Student: The target is an N-acetyltransferase domain-containing protein from Actinomycetes, possibly just one domain of it. Where does the antibody Fv sit on it?

Target sequence: MSGAANRADGGLRVARDADSETLRRWRNHPRVRAVSFTRHEIGPAEHAAWWTAVRADPDRRLLVHEHLGVPCGVVTFSGVTTPDRALAWGFYLDVEGLDARRQLMPAWLALERAAVAYAFDVLGARTLGGETLATNRPVLALHRRLGFAIVRRYERDVDGTPHQVVWTELSRGT

Starting Fv: VH: QITLKESGPTLVKPTQTLTLTCTFSGFLIEESVLPGSWIRQPPGKALEWLALIFFDDVTRNNPSLKSRLTVTKDTSKNQVVLTMTNMDPVDTATYYCARFGYGRKFDYWGQGTLVTVSS VL: DIQMTQSPSSLSTSVGDRVTITCRASQGISNYLAWYQQKPGKAPKLLIYEISSLQSGVASRFSGSGSGTDFTFTISSLQPEDVATYFCQQGYSQTLTFGQGTKLEIK

Folding the sequences together gives this model.
Amino acid sequence: MSGAANRADGGLRVARDADSETLRRWRNHPRVRAVSFTRHEIGPAEHAAWWTAVRADPDRRLLVHEHLGVPCGVVTFSGVTTPDRALAWGFYLDVEGLDARRQLMPAWLALERAAVAYAFDVLGARTLGGETLATNRPVLALHRRLGFAIVRRYERDVDGTPHQVVWTELSRGT
Amino acid sequence: QITLKESGPTLVKPTQTLTLTCTFSGFLIEESVLPGSWIRQPPGKALEWLALIFFDDVTRNNPSLKSRLTVTKDTSKNQVVLTMTNMDPVDTATYYCARFGYGRKFDYWGQGTLVTVSS
Amino acid sequence: DIQMTQSPSSLSTSVGDRVTITCRASQGISNYLAWYQQKPGKAPKLLIYEISSLQSGVASRFSGSGSGTDFTFTISSLQPEDVATYFCQQGYSQTLTFGQGTKLEIK
């Protein structure tokens, strides 16, 4: 295998300006919006503001997941500069494109494994955690399979409606 | 195929600033999530990790040398640059660049360049 | 900083012999331990990572074991091309540190 891949055959790369519109399109897919904390369709101006802010923030990372050589997902990290090394993450996928290729579950699992490995092995995380809508049972099941535990439950207002949220967290031993 | 190559002066005088460049081939540092790193080895002595730099210019420096070290990158040339101020004869060493990777190990190394600090 | 102490500092043995080198960390480092080979005048080469995982392209006579603070590197049957300095590295802390090395020679 090419050394340039560095196990990146299911791995992560830096998001580029050329990715920006594709990331917006993936984020606006109805199935992605239905499980997101921001439910409205994201227009170009709102996305551009987010794009600029996240790429300028040393505490955050914006990465593209490639599966079988095809860009198919987004991973974000925050808390990268915190002294306690407690990172937060989020992700979404090109659900339409992956379904068309019958690769949704393999790419999803690969994305979560790659993100977990990157957080702990490269970013030096002590813990990795994130928010998930309590009704997003497929995500919670896959998180549990990867060793995440639910550590908090609470409510958030999502577009004016209260929703149950869980915080799941993974720790790697000292 | 990934290769790394160090370049820069091989002789510097005490108090001068050292600048070393690491050029990557087969691997674009602009696209990679894996940091480049600098490591040195005084003759006959242990390896000492100096610093690493991520694609977004976030760095981690060895605390014992933090005030003397700056690591930057030049993505247009696919290079990582080490600058080390106030050189002293004890800084005489072979300087390596390497890639820090999954498993928290250094999987690719340059051949190294010996830097001698003397009057 | 996490200190990595290797033993012995040098070793001279015969082709075909079993070689054992140890590395002790000043505190627990989980599984973030790697072993490198460095031949004279050359850059280090990664042999083993995560205590016991063999890097791609590395001969199977090299192995690693251990846990906690005590780790062992083994060459099952020494070959002439194995003359080198070997050293460990911990990746657990934000400040990466290396063992001082073990010089291996053939008598």
């Amino acid at each position: 295998m090419s050394g340039a891949a560095n196990r990146a055959d299911g791995g992560l790369r830096v998001a580029r300006d050329a990715d920006s519109e594709t990331l917006r399109r993936w984020r606006n897919h109805p199935r992605v919006r239905a499980v997101s904390f921001t439910r409205h369709e994201i227009g170009p101006a709102e996305h551009a503001a987010w794009w600029t802010a996240v790429r300028a923030d040393p505490d955050r990372r914006l990465l593209v997941h490639e599966h079988l050589g095809v860009p198919c997902g987004v991973v974000t990290f925050s808390g990268v500069t915190t002294p306690d090394r407690a990172l937060a993450w989020g992700f979404y996928l090109d659900v339409e494109g992956l379904d068309a290729r019958r690769q949704l579950m393999p790419a999803w699992l690969a994305l979560e494994r790659a993100a977990v490995a990157y957080a702990f092995d490269v970013l030096g995380a002590r813990t990795l955690g994130g928010e998930t809508l309590a009704t997003n049972r497929p995500v919670l099941a896959l998180h549990r399979r990867l060793g995440f535990a639910i550590v908090r439950r609470y409510e958030r207002d999502v577009d004016g409606t209260p929703h149950q949220v869980v915080w799941t967290e993974l720790s790697r031993g000292t | 195929q990934i290769t790394l190559k160090e370049s820069g002066p091989t002789l510097v005088k005490p108090t001068q600033t050292l600048t070393l460049t690491c050029t990557f081939s087969g691997f674009l540092i602009e696209e990679s999530v894996l940091p480049g790193s600098w490591i040195r080895q005084p003759p006959g002595k242990a390896l000492e990790w100096l610093a690493l730099i991520f694609f977004d210019d976030v760095t981690r420096n060895n605390p014992s040398l933090k005030s003397r070290l700056t690591v930057t990158k030049d993505t247009s040339k696919n290079q990582v640059v080490l600058t080390m101020t106030n050189m002293d004869p004890v800084d005489t060493a072979t300087y390596y660049c390497a890639r820090f990777g999954y498993g928290r190990k250094f999987d690719y190394w340059g051949q190294g360049t010996l830097v001698t600090v003397s009057s | 900083d996490i200190q990595m102490t290797q033993s012995p500092s040098s070793l001279s043995t015969s082709v075909g012999d079993r070689v054992t080198i140890t590395c002790r960390a000043s505190q627990g480092i989980s599984n973030y331990l790697a072993w490198y080979q460095q031949k004279p005048g050359k850059a280090p080469k990664l042999l083993i990572y995560e205590i016991s995982s063999l890097q791609s392209g590395v001969a199977s006579r090299f192995s690693g074991s251990g846990s906690g603070t005590d780790f062992t590197f083994t060459i099952s049957s020494l070959q002439p091309e194995d003359v080198a300095t070997y050293f460990c590295q911990q990746g657990y802390s934000q400040t990466l540190t290396f063992g001082q090395g073990t010089k291996l020679e053939i008598k």

Tutor: The starting design covers a helix carrying Tyr118, Asp121, Val122 and Leu123, and strands carrying Val14, Arg61 and Leu63. Every structure and binding outcome here is computed, not measured. Binder residues are marked HC or LC, for heavy or light chain, and unmarked residues are the target's. Numbering is sequential along each chain.

Student: How does the first candidate, HC E31R/V58I with LC S30D, compare with the start?

Tutor: Predicted binding is essentially unchanged, so the start remains the current lead. In CDR-H1, HC Glu31 forms a salt bridge with Arg16. HC Arg31 pairs with Glu66 instead but sits near the like charges of Arg13 and Arg16, while HC Glu30 takes over the Arg16 bridge. These effects may cancel. HC Ile58 loosens a contact with Pro58, and LC position 30 stays peripheral.

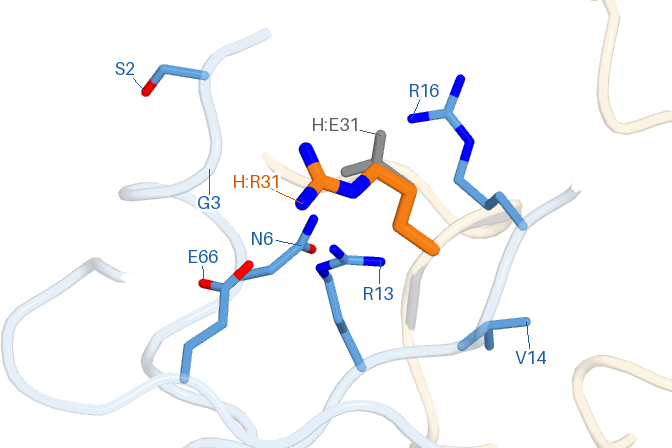
HC E31R near Arg13, Arg16 and Glu66, with the old side chain gray, the new one orange and target residues blue. The close-ups each come from a single predicted structure, whose polar contacts are dashed; the text goes by what most predictions agree on, which may be fewer bonds.

Student: What about LC N31K/L96T?

Tutor: It ranks better and becomes the current lead. LC Asn31 in CDR-L1 has no lasting contact, whereas lysine reaches Asp121 to form a salt bridge, despite Arg172 nearby. LC Tyr32 also settles against Asp121. LC position 96 in CDR-L3 stays off the target, so the new charge pair is the likelier cause, though neither swap is tested alone.

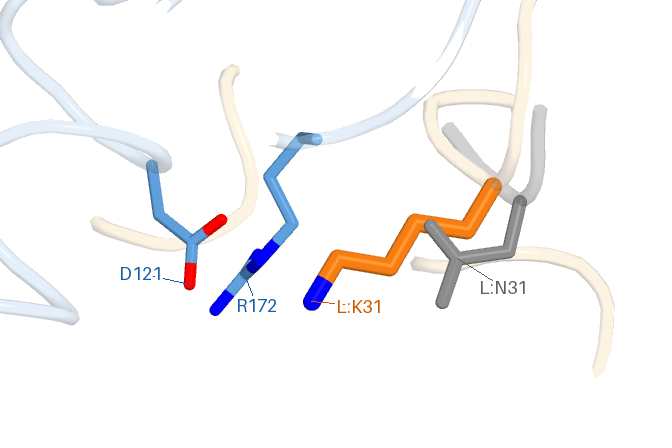
LC N31K with target Asp121 and Arg172.

Student: And HC F100L/G103I/K105A, all in CDR-H3?

Tutor: Computed binding goes down sharply, and no reliable pose emerges. In the current lead, HC Phe100 rests on Val122, HC Gly103 makes a backbone hydrogen bond with Asp121, and HC Lys105 has no stable partner. Replacing glycine with branched isoleucine may prevent that close approach, but the three effects cannot be separated.

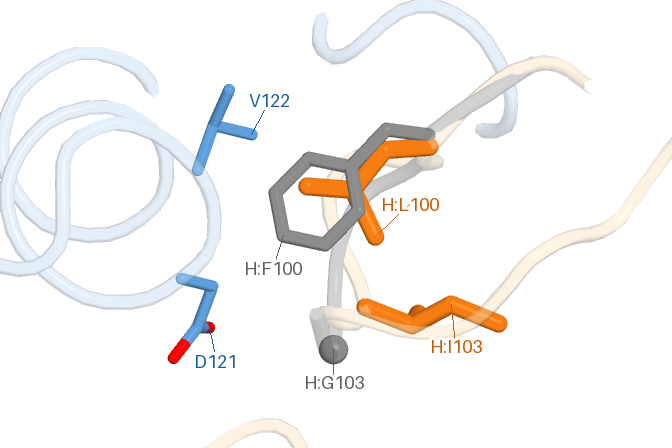
HC F100L/G103I laid onto the earlier design's pose, beside Asp121 and Val122.

Student: How does LC Y32R/Y92P fare?

Tutor: It underperforms in silico. LC Tyr32 lies against Asp121 and hydrogen-bonds to it. Arginine might seem a natural partner for that acid, yet it only grazes Ala125, and the LC Lys31 salt bridge disappears too. In CDR-L3, proline gives up the tyrosine's faint contact with Gly173 and Thr174. The disruption around Asp121 probably matters more.

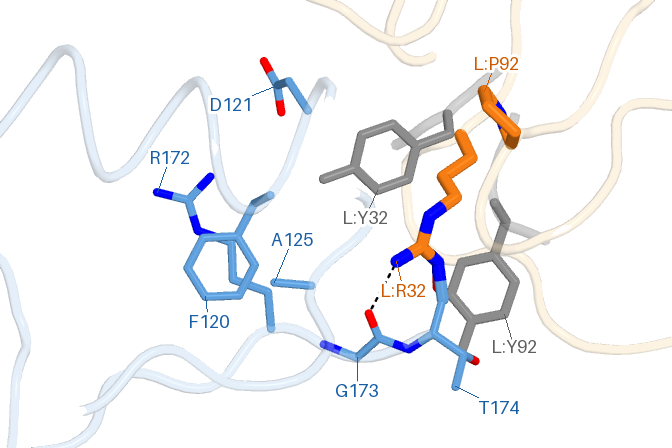
LC Y32R/Y92P with Asp121, Ala125, Gly173 and Thr174.

Student: What happens with HC V33Y/F55I/Y102L, one swap in each heavy-chain CDR?

Tutor: Predicted binding is greatly reduced, with no trustworthy placement of the Fv. HC Val33 normally nestles among Leu12, Arg13, Leu63 and Tyr118. HC Phe55 covers Val14, Arg61 and Leu63, and HC Tyr102 stretches from Asp9 to the helix. Enlarging the valine while removing two aromatic rings plausibly spoils the fit across this surface.

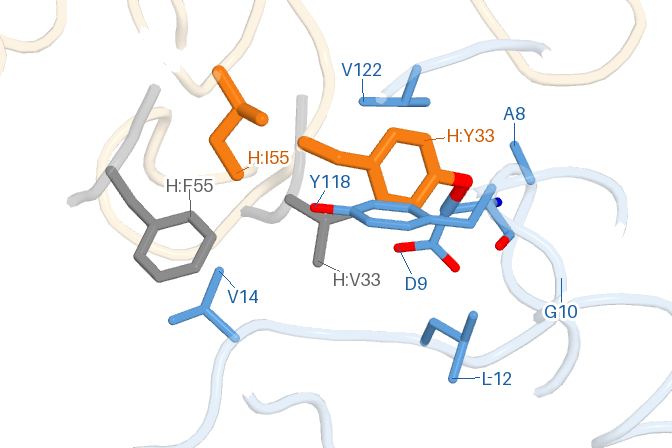
HC V33Y/F55I with Leu12, Val14, Tyr118 and Val122.

Student: And the single swap HC P35W?

Tutor: It ranks far worse. HC Pro35 in CDR-H1 only brushes Val122, and with tryptophan the complex cannot be modelled with confidence. There may simply be no room for so large a ring.

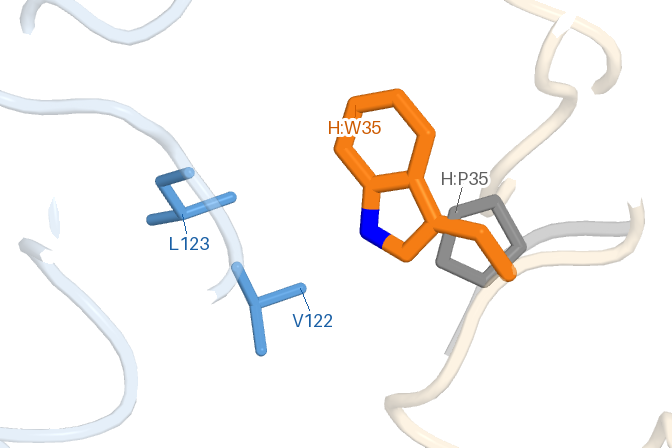
HC P35W beside Val122 and Leu123.

Student: What does HC P35S do at the same position?

Tutor: Computed binding goes down, though less steeply. Serine makes no lasting contact. HC Val33 loses its backbone hydrogen bond to Tyr118, HC Leu34 leaves Val122 and HC Phe54 leaves Leu123, while new contacts elsewhere apparently fail to compensate. Since large and small replacements both cost something, proline probably helps shape the loop.

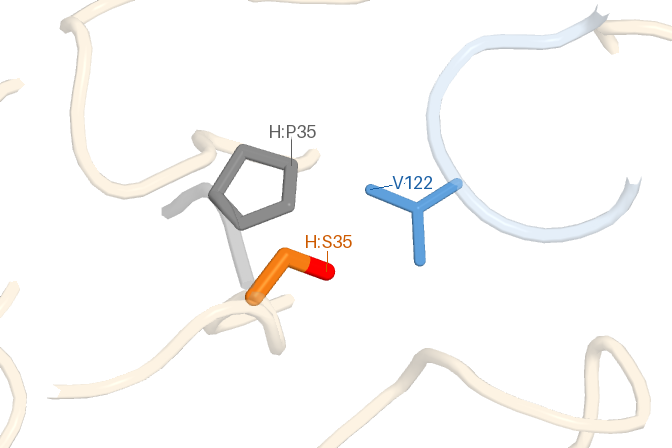
HC P35S beside Val122.

Student: How about HC L34F with LC Q94S?

Tutor: That candidate is far inferior by the score. HC Phe34 keeps the leucine's contact with Val122 and adds Asp9, while the shorter LC Ser94 loses the glutamine's hydrogen bond to Arg85. HC Tyr102 also slips off Gly10. Other packing is gained, however, so the contacts do not readily explain a drop this large.

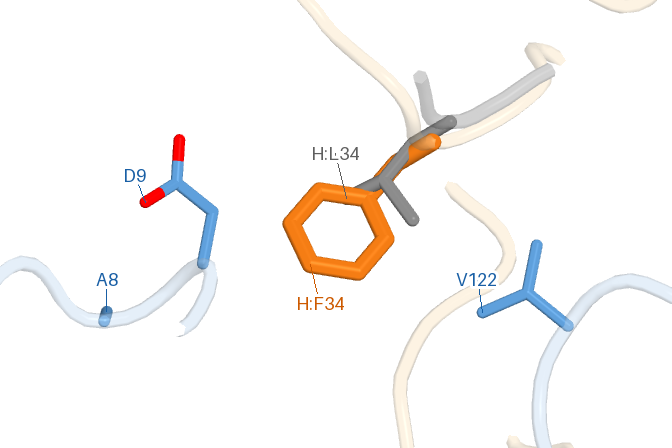
HC L34F with Ala8, Asp9 and Val122.

Student: What comes of LC T95P in CDR-L3?

Tutor: Predicted binding is improved, making this the current lead. Neither threonine nor proline holds a contact with the target. Elsewhere, a backbone hydrogen bond to Asp121 shifts from HC Arg104 to HC Gly103, and the LC Lys31 salt bridge drops out. Proline may stiffen the loop in a useful shape, but the contacts give no clear explanation.

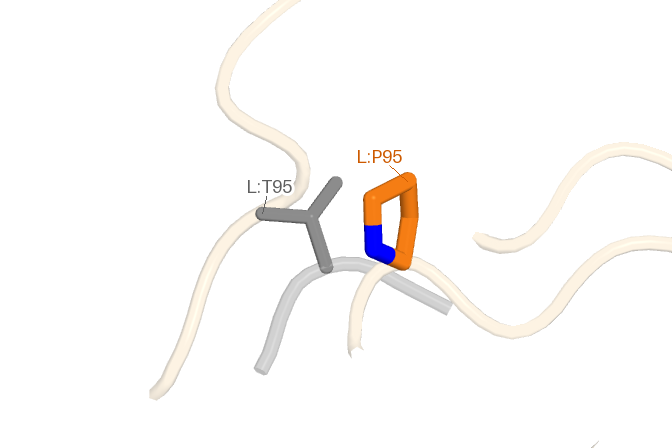
LC T95P, with no target residue close enough to be drawn.

Student: And HC E31W/D56Y/Y102N?

Tutor: It underperforms badly in silico. HC Trp31 adds packing against Val14, but in CDR-H2, HC Tyr56 merely leans on Arg61, where aspartate makes a salt bridge. HC Asn102 keeps the hydrogen bond to the Asp9 backbone yet loses the tyrosine's contacts with Ala117, Tyr118 and Val122. Losing the charge pair, the broad ring or both could account for the result.

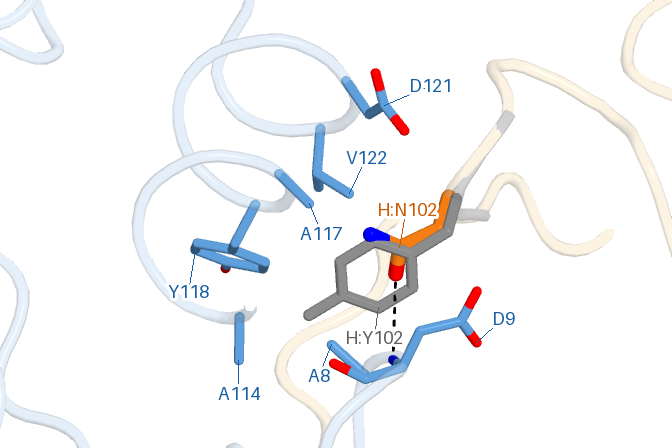
HC Y102N with Asp9, Ala117, Tyr118 and Val122.

Student: How does HC V33D do by itself?

Tutor: Computed binding falls steeply. Aspartate occupies much the same place as valine, against Arg13, Leu63 and Tyr118, and keeps the backbone hydrogen bond. The likely cost is stripping water from a charge in a largely nonpolar niche, so similar contacts can hide very different chemistry. HC Tyr102 also loses its hydrogen bond to Asp9.

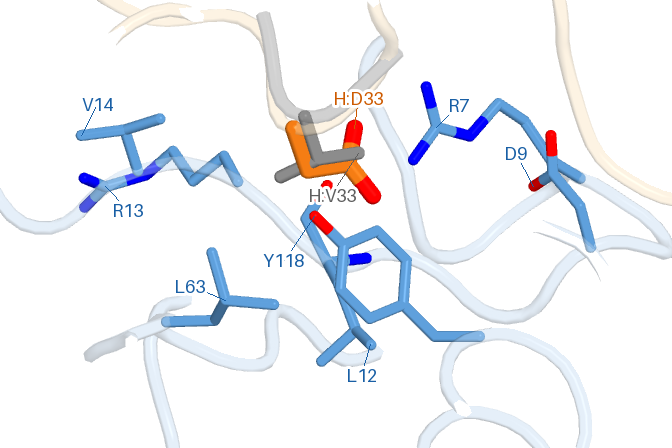
HC V33D among Leu12, Arg13, Leu63 and Tyr118.

Student: What about HC T59K in CDR-H2?

Tutor: It ranks about the same, and the swap is not kept. Neither side chain engages the target steadily, so the added charge presumably has little to act on.

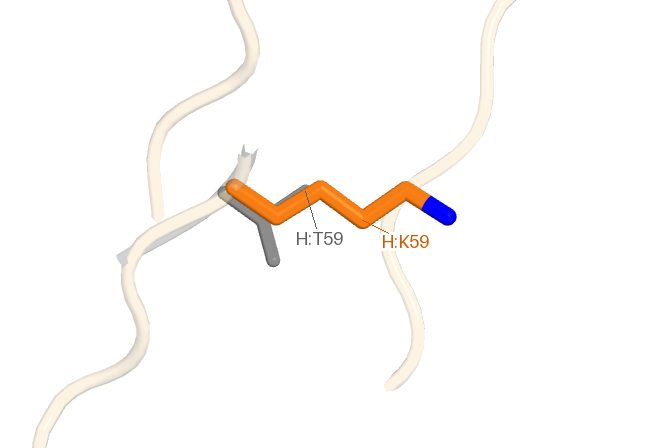
HC T59K, with no target residue near enough to show.

Student: Where does HC F55L/G101R/R104G land?

Tutor: It is far inferior by the score, and its pose is uncertain. The swaps remove the HC Phe55 ring from Val14 and Arg61, along with the HC Arg104 side chain that lies on Asp121 and hydrogen-bonds to the Phe120 backbone. They also put a long arginine where HC Gly101 skims the helix. Lost packing and crowding could both contribute.

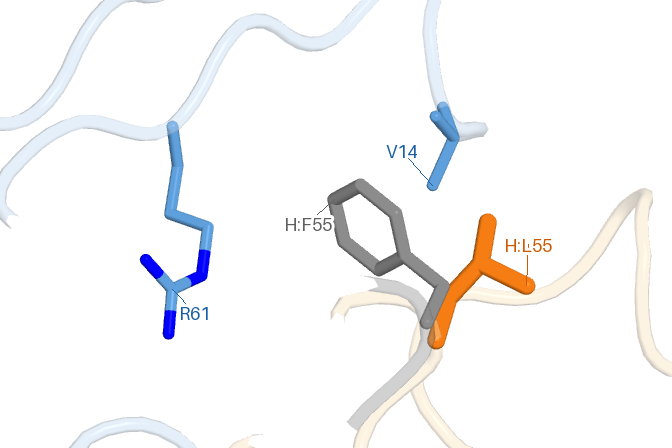
HC F55L with Val14 and Arg61.

Student: And HC E30S/F100L with LC T96L?

Tutor: This candidate outperforms the current lead in silico and replaces it. The swapped residues themselves contact little: HC position 30 grazes Val14 before and after, HC Leu100 still brushes Val122, and LC position 96, now leucine again, stays clear. CDR-H3 does rearrange its bonds. HC Gly103 and HC Arg104 both pair backbone to backbone with Asp121, and the arginine trades its Phe120 hydrogen bond for one to the Val122 backbone. That may seat the loop better, though no single swap can take the credit. It also suggests that HC F100L is not the main problem in HC F100L/G103I/K105A.

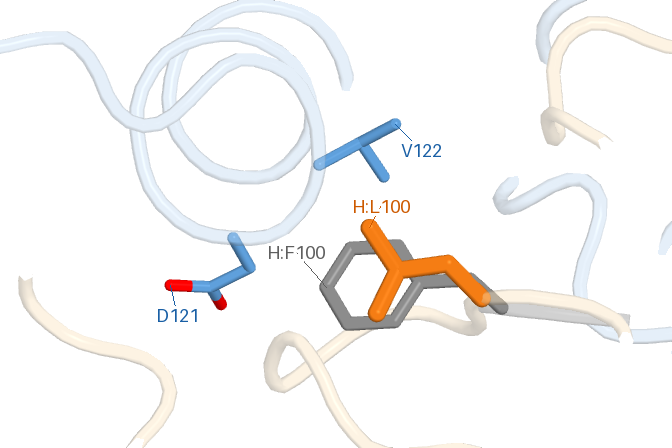
HC F100L beside Asp121 and Val122.

Student: What is the result for HC S32Y/V33F/G101H?

Tutor: Predicted binding is severely reduced, and no dependable pose is found. All three swaps put rings in place of small residues: HC Ser32 beside Val14, HC Val33 against Leu63 and Tyr118, and HC Gly101 next to Asp121. Crowding is a reasonable inference, consistent with the earlier candidates that enlarge HC positions 33 or 101.

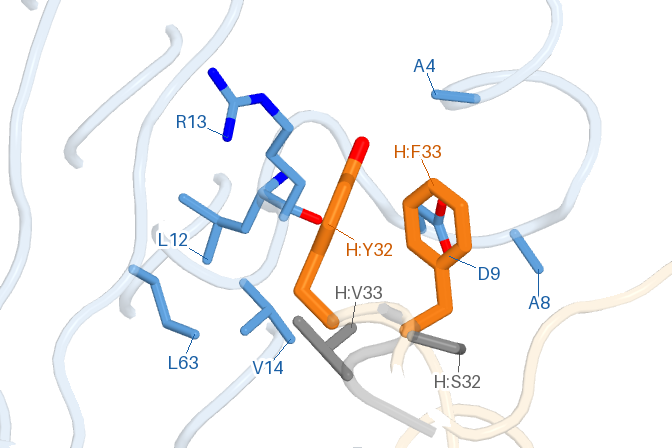
HC S32Y/V33F laid onto the earlier design's pose, near Leu12, Arg13, Val14 and Leu63.

Student: How does HC R60E/R99M compare?

Tutor: It ranks worse. HC Arg60 in CDR-H2 donates hydrogen bonds to the backbones of Val80 and Leu123. Glutamate cannot do that, and pairs with Arg85 instead. In CDR-H3, HC Met99 loses a glancing contact with Ala8, and HC Arg104 stops packing against Val122. The new salt bridge seems not to repay these losses.

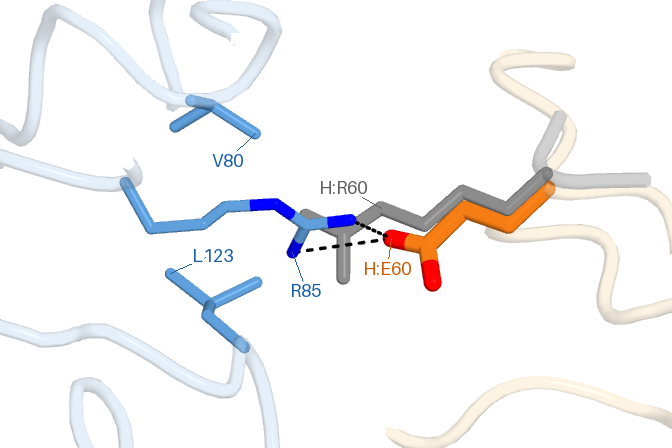
HC R60E with Val80, Arg85 and Leu123.

Student: Which design is best overall?

Tutor: The one carrying HC E30S/F100L and LC N31K/T95P. It ranks far better than the start, and its interface is predicted with confidence.

Final Fv: VH: QITLKESGPTLVKPTQTLTLTCTFSGFLISESVLPGSWIRQPPGKALEWLALIFFDDVTRNNPSLKSRLTVTKDTSKNQVVLTMTNMDPVDTATYYCARLGYGRKFDYWGQGTLVTVSS VL: DIQMTQSPSSLSTSVGDRVTITCRASQGISKYLAWYQQKPGKAPKLLIYEISSLQSGVASRFSGSGSGTDFTFTISSLQPEDVATYFCQQGYSQPLTFGQGTKLEIK

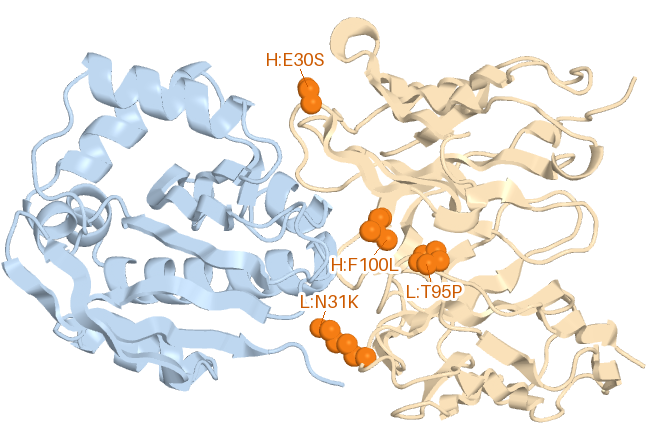
The whole final complex, with the target pale blue, the binder pale orange and side chains that differ from the start as orange spheres.

Student: So what does this target want from a binder?

Tutor: The predictions favor a nonpolar core with polar partners around it. HC Val33 supplies a small, uncharged side chain against Leu63 and Tyr118, HC Leu34 meets Val122, and HC Pro35 appears to position both. Aromatic HC Phe54, HC Phe55 and HC Tyr102 cover the strands and helix, although no single swap tests them.

Among polar contacts, they favor an acid at HC position 56 for Arg61, and arginines at HC positions 60 and 104 for the target's backbone. Asp121 is a hub, met by LC Lys31, LC Tyr32 and the CDR-H3 backbone. Away from the contact surface, proline is preferred at LC position 95.

They argue most directly against an acid at HC position 33 and against replacing HC Pro35. Less certainly, since those swaps come in groups, they disfavor rings at HC position 33, bulk in place of HC Gly101 or HC Gly103, and the loss of aromatic residues at HC positions 55 and 102 or LC position 32.